Designing an antibody against a Psychrobacter hydrolase

The target is a nitrilase-related carbon-nitrogen hydrolase from an unclassified Psychrobacter, possibly one domain of it: MNDQANKPHLITAAIQMNSQQDIEKNLAAIKAAISDASHQGAHLVVLPENCCSMGEQFATAERFDALSATIANYASTYGVYVLAGSLPCPYRPDGVIVPDGRLRQVSQLFAPDGTRVHAMTKFTYSRRR

The starting antibody Fv, with VH and VL each numbered sequentially, is: VH: EVQLVESGGGLVQPGGSLRLSCAASGFTVSLYHIHWVRQAPGKGLEWVGLIFQLLGLLIYDPKFQDRATISADNSKNTAYLQMNSLRAEDTAVYYCARGGATDFSYWGQGTLVTVSS VL: DIQMTQSPSSLSASVGDRVTITCRASRDVDNDLNWYQQKPGKAPKVLIYYTDRLEEGVPSRFSGSGSGTDYTLTISSLQPEDFATYYCLQSYERPHTFGQGTKVEIK

Folding the sequences together gives this model.
Amino acid sequence: MNDQANKPHLITAAIQMNSQQDIEKNLAAIKAAISDASHQGAHLVVLPENCCSMGEQFATAERFDALSATIANYASTYGVYVLAGSLPCPYRPDGVIVPDGRLRQVSQLFAPDGTRVHAMTKFTYSRRR
Amino acid sequence: EVQLVESGGGLVQPGGSLRLSCAASGFTVSLYHIHWVRQAPGKGLEWVGLIFQLLGLLIYDPKFQDRATISADNSKNTAYLQMNSLRAEDTAVYYCARGGATDFSYWGQGTLVTVSS
Amino acid sequence: DIQMTQSPSSLSASVGDRVTITCRASRDVDNDLNWYQQKPGKAPKVLIYYTDRLEEGVPSRFSGSGSGTDYTLTISSLQPEDFATYYCLQSYERPHTFGQGTKVEIK
């Protein structure tokens, strides 16, 4: 039982949010949630899938670079790891635009210095909905 | 229980150096941001810098960067602030604080540094 | 560096008064604004973080508001134990910077 008293405590916060169509409102909610989690002592903050927009996948994908940079900046500002559950990405893993209009749902891990330390494709899709 | 205790303050002559200690208990110092904040007598608060060992971050207010060094010794669970080339205007109570990158929920009691001939 | 200017520098008020302290940033700090209370001879104590989030254990008579460059700490009904100096802190960018402080004296 004394082992628990001497071990470091790493804290993970999982954020629940009702993502809306308005990307700017979702970003404000994400920022506030990361700030609160950091205040509570979290070392890793996990954001839900489609955290930046629900139902506006292609419009959100157009902003993939800017949204990723914004979330990376939040990780740096609040000094925590941030796992962005998913964002729609218009690029192949090599950085080239997907030629047939398909999107990837990409999960990204940002370090407390704002660098992206991992990215993973969850799935690829094309939709006209 | 989270605690921070500063020590190493005292009287020092101008041009001298001093190393302040921030002994932490109730948490592992390497896993949190440790900030240094000072307050001259009768004056306001001034942020000096931080250490965040998890990513090897050391960040200073540029005003102090040439003569301040923040470090830590994890075997003692202690952070340090070394100040060199001390001047009269460096006379202050020096606090360490634990928080995230942006806020300071836990503060030590402070240690007074007096720079005087 | 982002300069933080508090107003007023000092004030006197009676128990029960509503007290408002303002903090103006030289640039937008996007809600990364904290409030601290300091009593003589003591370390500062956080009251409010992220503009309007109340720290655990802080009385509900304290509240924060604002956006952009303009932020406010309000004490809805001043109590004798609220005699202190109050500081704002922007943490939007480094170096983090404090306002110069507001001393609250009870008449």

Every structure here, and every gain, loss or lack of change, is computed rather than measured.

What happens if we make VL D32G, in CDR-L1? The modelled interaction gets much weaker. The aspartate forms a salt bridge with target K31 and both hydrogen-bonds to and packs against target Y78. With glycine, the complex cannot be placed reliably, which suggests that this carboxylate is an anchor. The starting design remains the parent.

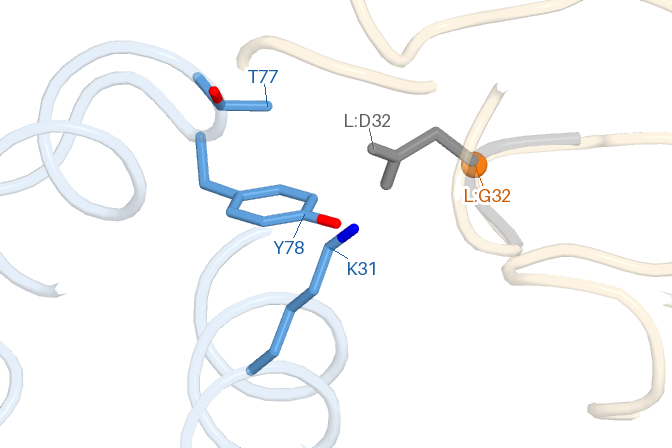
VL D32G is shown near target K31, T77 and Y78, with the old side chain gray, the new one orange and the target's residues blue. In every panel, a dashed line is a polar contact in that particular model; the text counts only contacts that most of the models share.

How does VH L31N fare, in CDR-H1? Predicted binding is improved. Asparagine keeps the backbone hydrogen bond to target H43 but gives up leucine's packing against target P8. Meanwhile, VH F52 and L55 settle against target H43, and VH L57 against target P112, so the benefit may come from a better seating of CDR-H2. This design becomes the parent.

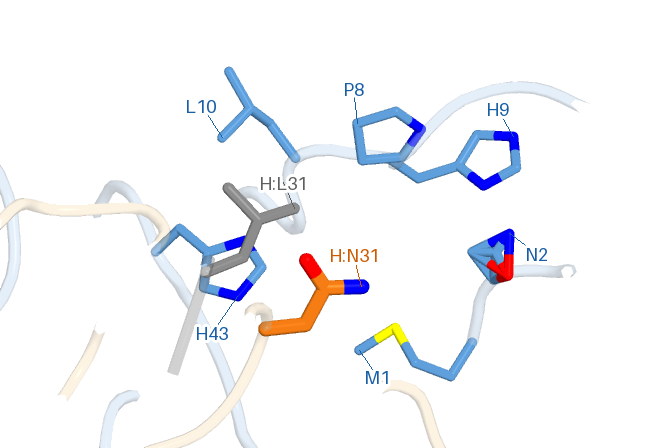
VH L31N is shown with target P8, H9, L10 and H43.

And if we add a positive charge to CDR-L1 with VL N31K? The substitution is predicted to be harmless, though no help. Neither side chain makes a lasting contact with the target, so the charge presumably has little to act on. The parent stays.

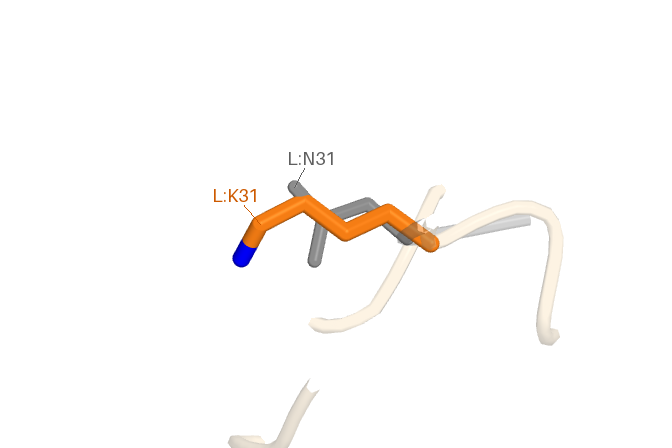
VL N31K is shown, with no target residue close enough to draw.

What would you expect from VL Y92N, in CDR-L3? This design is predicted to bind better. Tyrosine only grazes target T77, while asparagine grazes both T77 and target K31. Such faint contacts do not explain the gain, although a smaller polar residue may sit more easily beside the lysine. We carry the substitution forward.

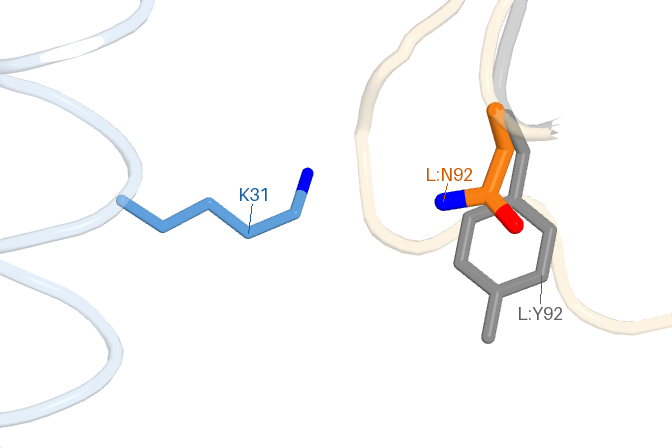
VL Y92N is shown beside target K31.

Now take VH T28S, in CDR-H1: what follows? Predicted binding is essentially unchanged. Threonine hydrogen-bonds to the backbone of target A5, whereas serine holds no regular contact. A bond to this loop near the target's N-terminus appears to be worth little, perhaps because the loop is mobile. We keep the threonine.

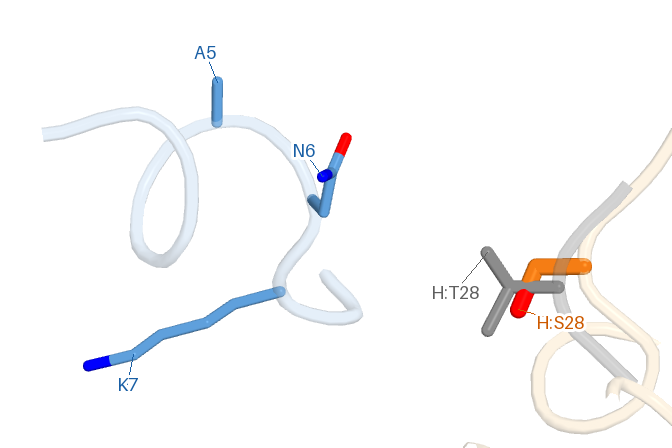
VH T28S is shown with target A5, N6 and K7.

What does the next step, VH S105Q in CDR-H3, bring? The modelled interaction stays about as strong. Serine just brushes target H39, while the longer glutamine packs against it and hydrogen-bonds to both its side chain and its backbone. The new bonds may only repay the cost of shedding water and fixing a flexible side chain in place. The parent is retained.

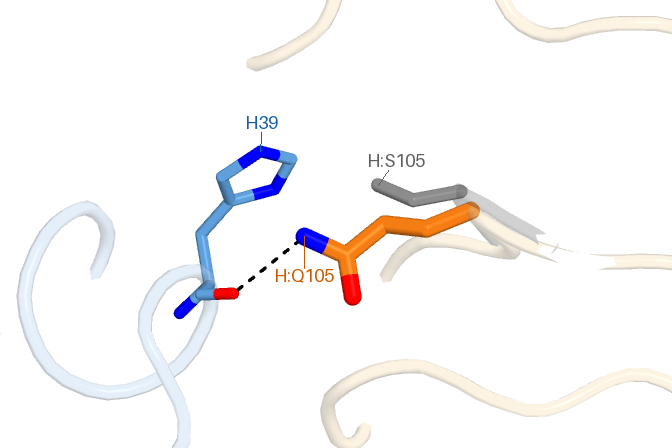
VH S105Q is shown beside target H39.

Staying in CDR-H3, what about VH T102I? It is predicted to be very harmful, and we leave it behind. Both residues pack against target T77 and Y78, so the contacts alone do not account for the loss. Isoleucine trades a hydroxyl for extra hydrocarbon, and the site may need threonine's polarity, its smaller size, or both.

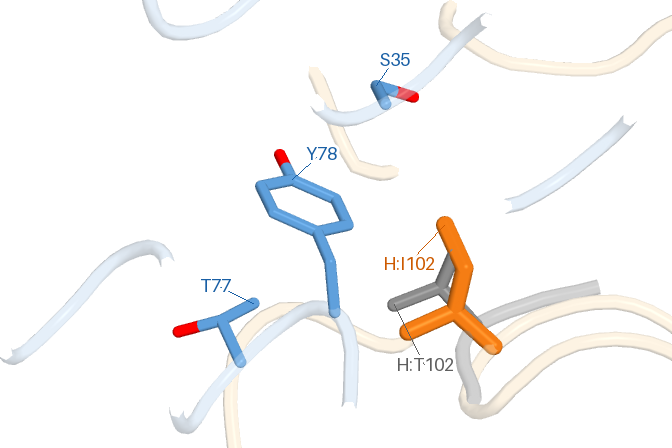
VH T102I is shown with target S35, T77 and Y78.

How does the design respond to VH L57I, in CDR-H2? Predicted binding hardly moves. Leucine and isoleucine both lie against target P112, and this nonpolar contact with the proline ring seems indifferent to where the side chain branches. The parent keeps its leucine.

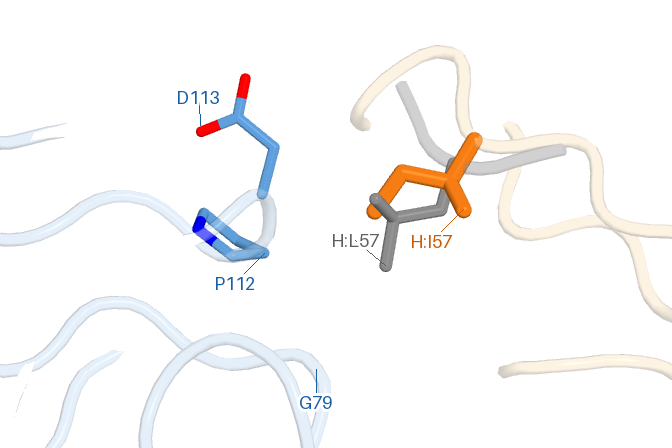
VH L57I is shown with target G79, P112 and D113.

Suppose we enlarge a CDR-H3 residue with VH A101W: what then? The design is predicted to bind much worse. Alanine rests against target Y78. Tryptophan keeps that contact and reaches target G79, but its neighbour VH T102 loses its packing on target T77. The large ring probably pushes the loop out of a close fit, and alanine stays.

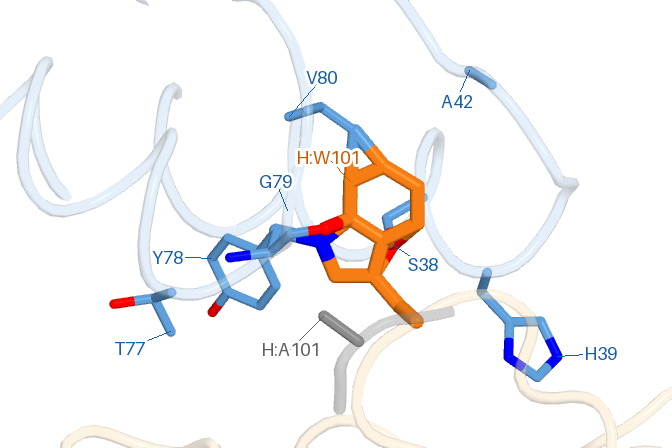
VH A101W is shown with target S38, H39, T77, Y78 and G79.

One position earlier, what does VH G100F do? Predicted binding is reduced. Glycine scarcely meets target S38, whereas phenylalanine packs against target S38, G41 and H43. Yet VH T102 again leaves target T77, and VL R53 loses its packing on target A32. The ring seems to win its contacts by disturbing more useful ones, so the parent stands.

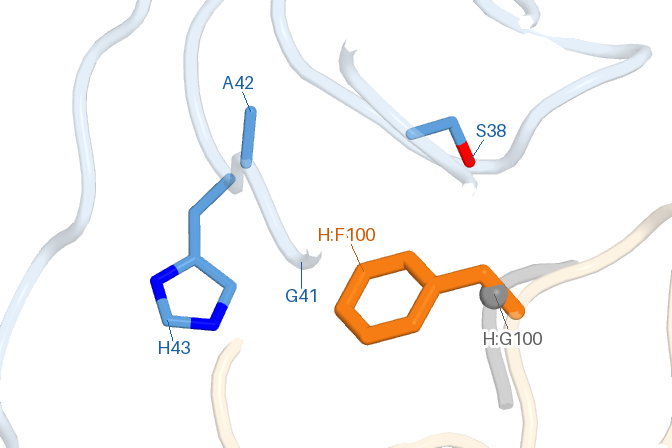
VH G100F is shown with target S38, G41, A42 and H43.

Back in CDR-H1, where does VH S30A take us? The design is predicted to bind about as well as the parent, and is not adopted. Serine has no persistent partner on the target, and alanine only skims target P8. At this edge of the interface, the hydroxyl appears dispensable.

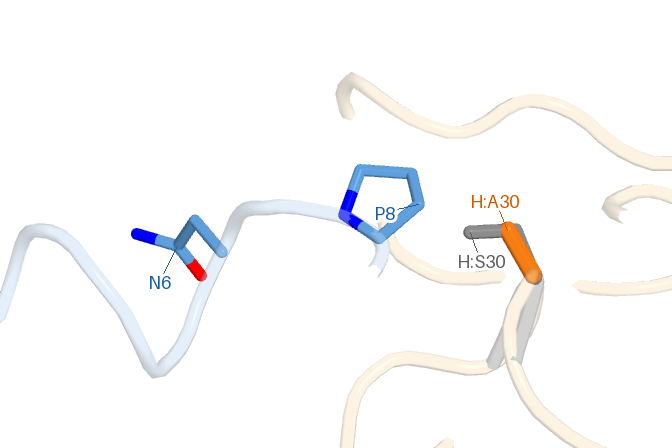
VH S30A is shown with target N6 and P8.

What if we return to CDR-H3 with VH S105V? Predicted binding is unchanged. Valine, like serine, makes only glancing contact with target H39, so a small nonpolar side chain apparently serves as well as a small polar one. Serine remains.

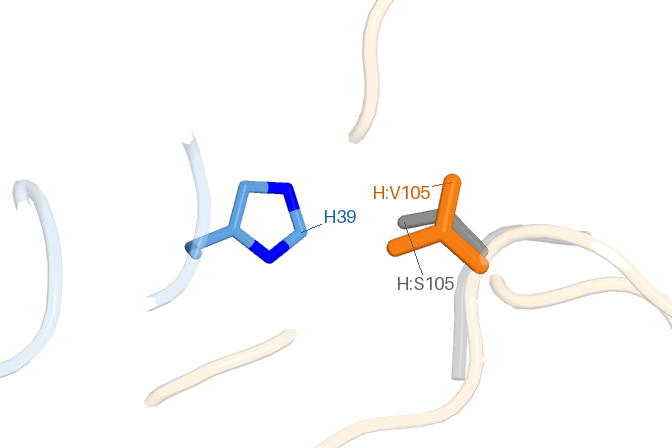
VH S105V is shown beside target H39.

What do you make of VH F52N, in CDR-H2? The modelled interaction gets stronger. Phenylalanine packs against target H43, while asparagine has no stable contact of its own. However, VH H33 switches from packing on target G79 to hydrogen-bonding with its backbone. Removing the ring may give that histidine room to reach a polar partner. This is the new parent.

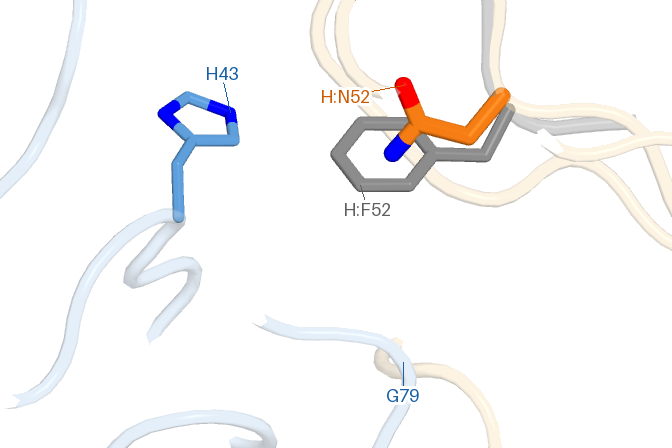
VH F52N is shown with target H43 and G79.

And how about a negative charge in CDR-H3, with VH S105E? The predicted effect is neutral, and the parent stays. Glutamate, like serine, is barely in reach of target H39. Since glutamine and valine also make no difference, this position seems to matter little.

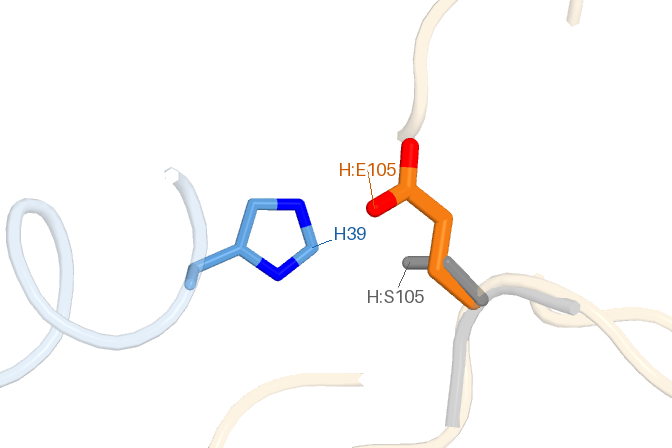
VH S105E is shown beside target H39.

The best design overall carries VH L31N, VH F52N and VL Y92N, and is predicted to bind far better than the start: VH: EVQLVESGGGLVQPGGSLRLSCAASGFTVSNYHIHWVRQAPGKGLEWVGLINQLLGLLIYDPKFQDRATISADNSKNTAYLQMNSLRAEDTAVYYCARGGATDFSYWGQGTLVTVSS VL: DIQMTQSPSSLSASVGDRVTITCRASRDVDNDLNWYQQKPGKAPKVLIYYTDRLEEGVPSRFSGSGSGTDYTLTISSLQPEDFATYYCLQSNERPHTFGQGTKVEIK

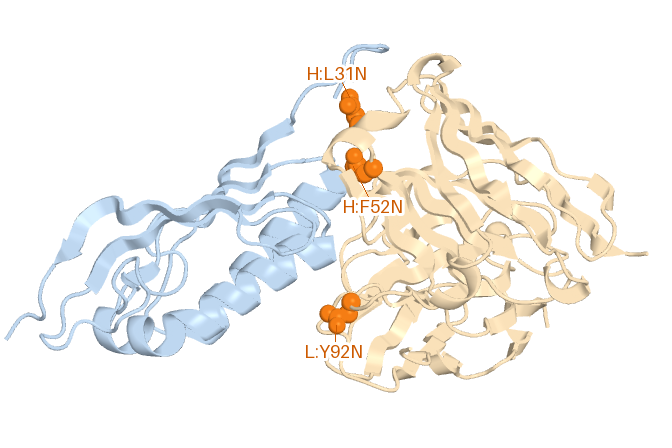
The whole final complex is shown with the target pale blue, the binder pale orange and the side chains that differ from the start as orange spheres.

So what does this target want? The predictions favor an aspartate at VL 32 to engage target K31 and Y78, and a compact CDR-H3, with glycine at VH 100, alanine at VH 101 and threonine at VH 102 fitting around target T77 and Y78. They also favor asparagine over the larger starting residues at VH 31, VH 52 and VL 92, and accept either leucine or isoleucine at VH 57 against target P112.

Other contacts support the modelled interface, though no substitution tests them. VL D30 pairs with target K31 and VL R53 with target D36. VH D103 and VL E55 hydrogen-bond to target H39, and VH H33 to the backbone of target G79. VL Y50 lies on target A32 and S35, while VH L54 and L55 cover target H43.

VH 28, 30 and 105 and VL 31 tolerate the changes tried but offer no predicted gain. What the predictions discourage is stripping the side chain from VL 32, putting aromatic rings at VH 100 or 101, and placing isoleucine at VH 102, even when the new residue touches as much of the target as the old one, or more.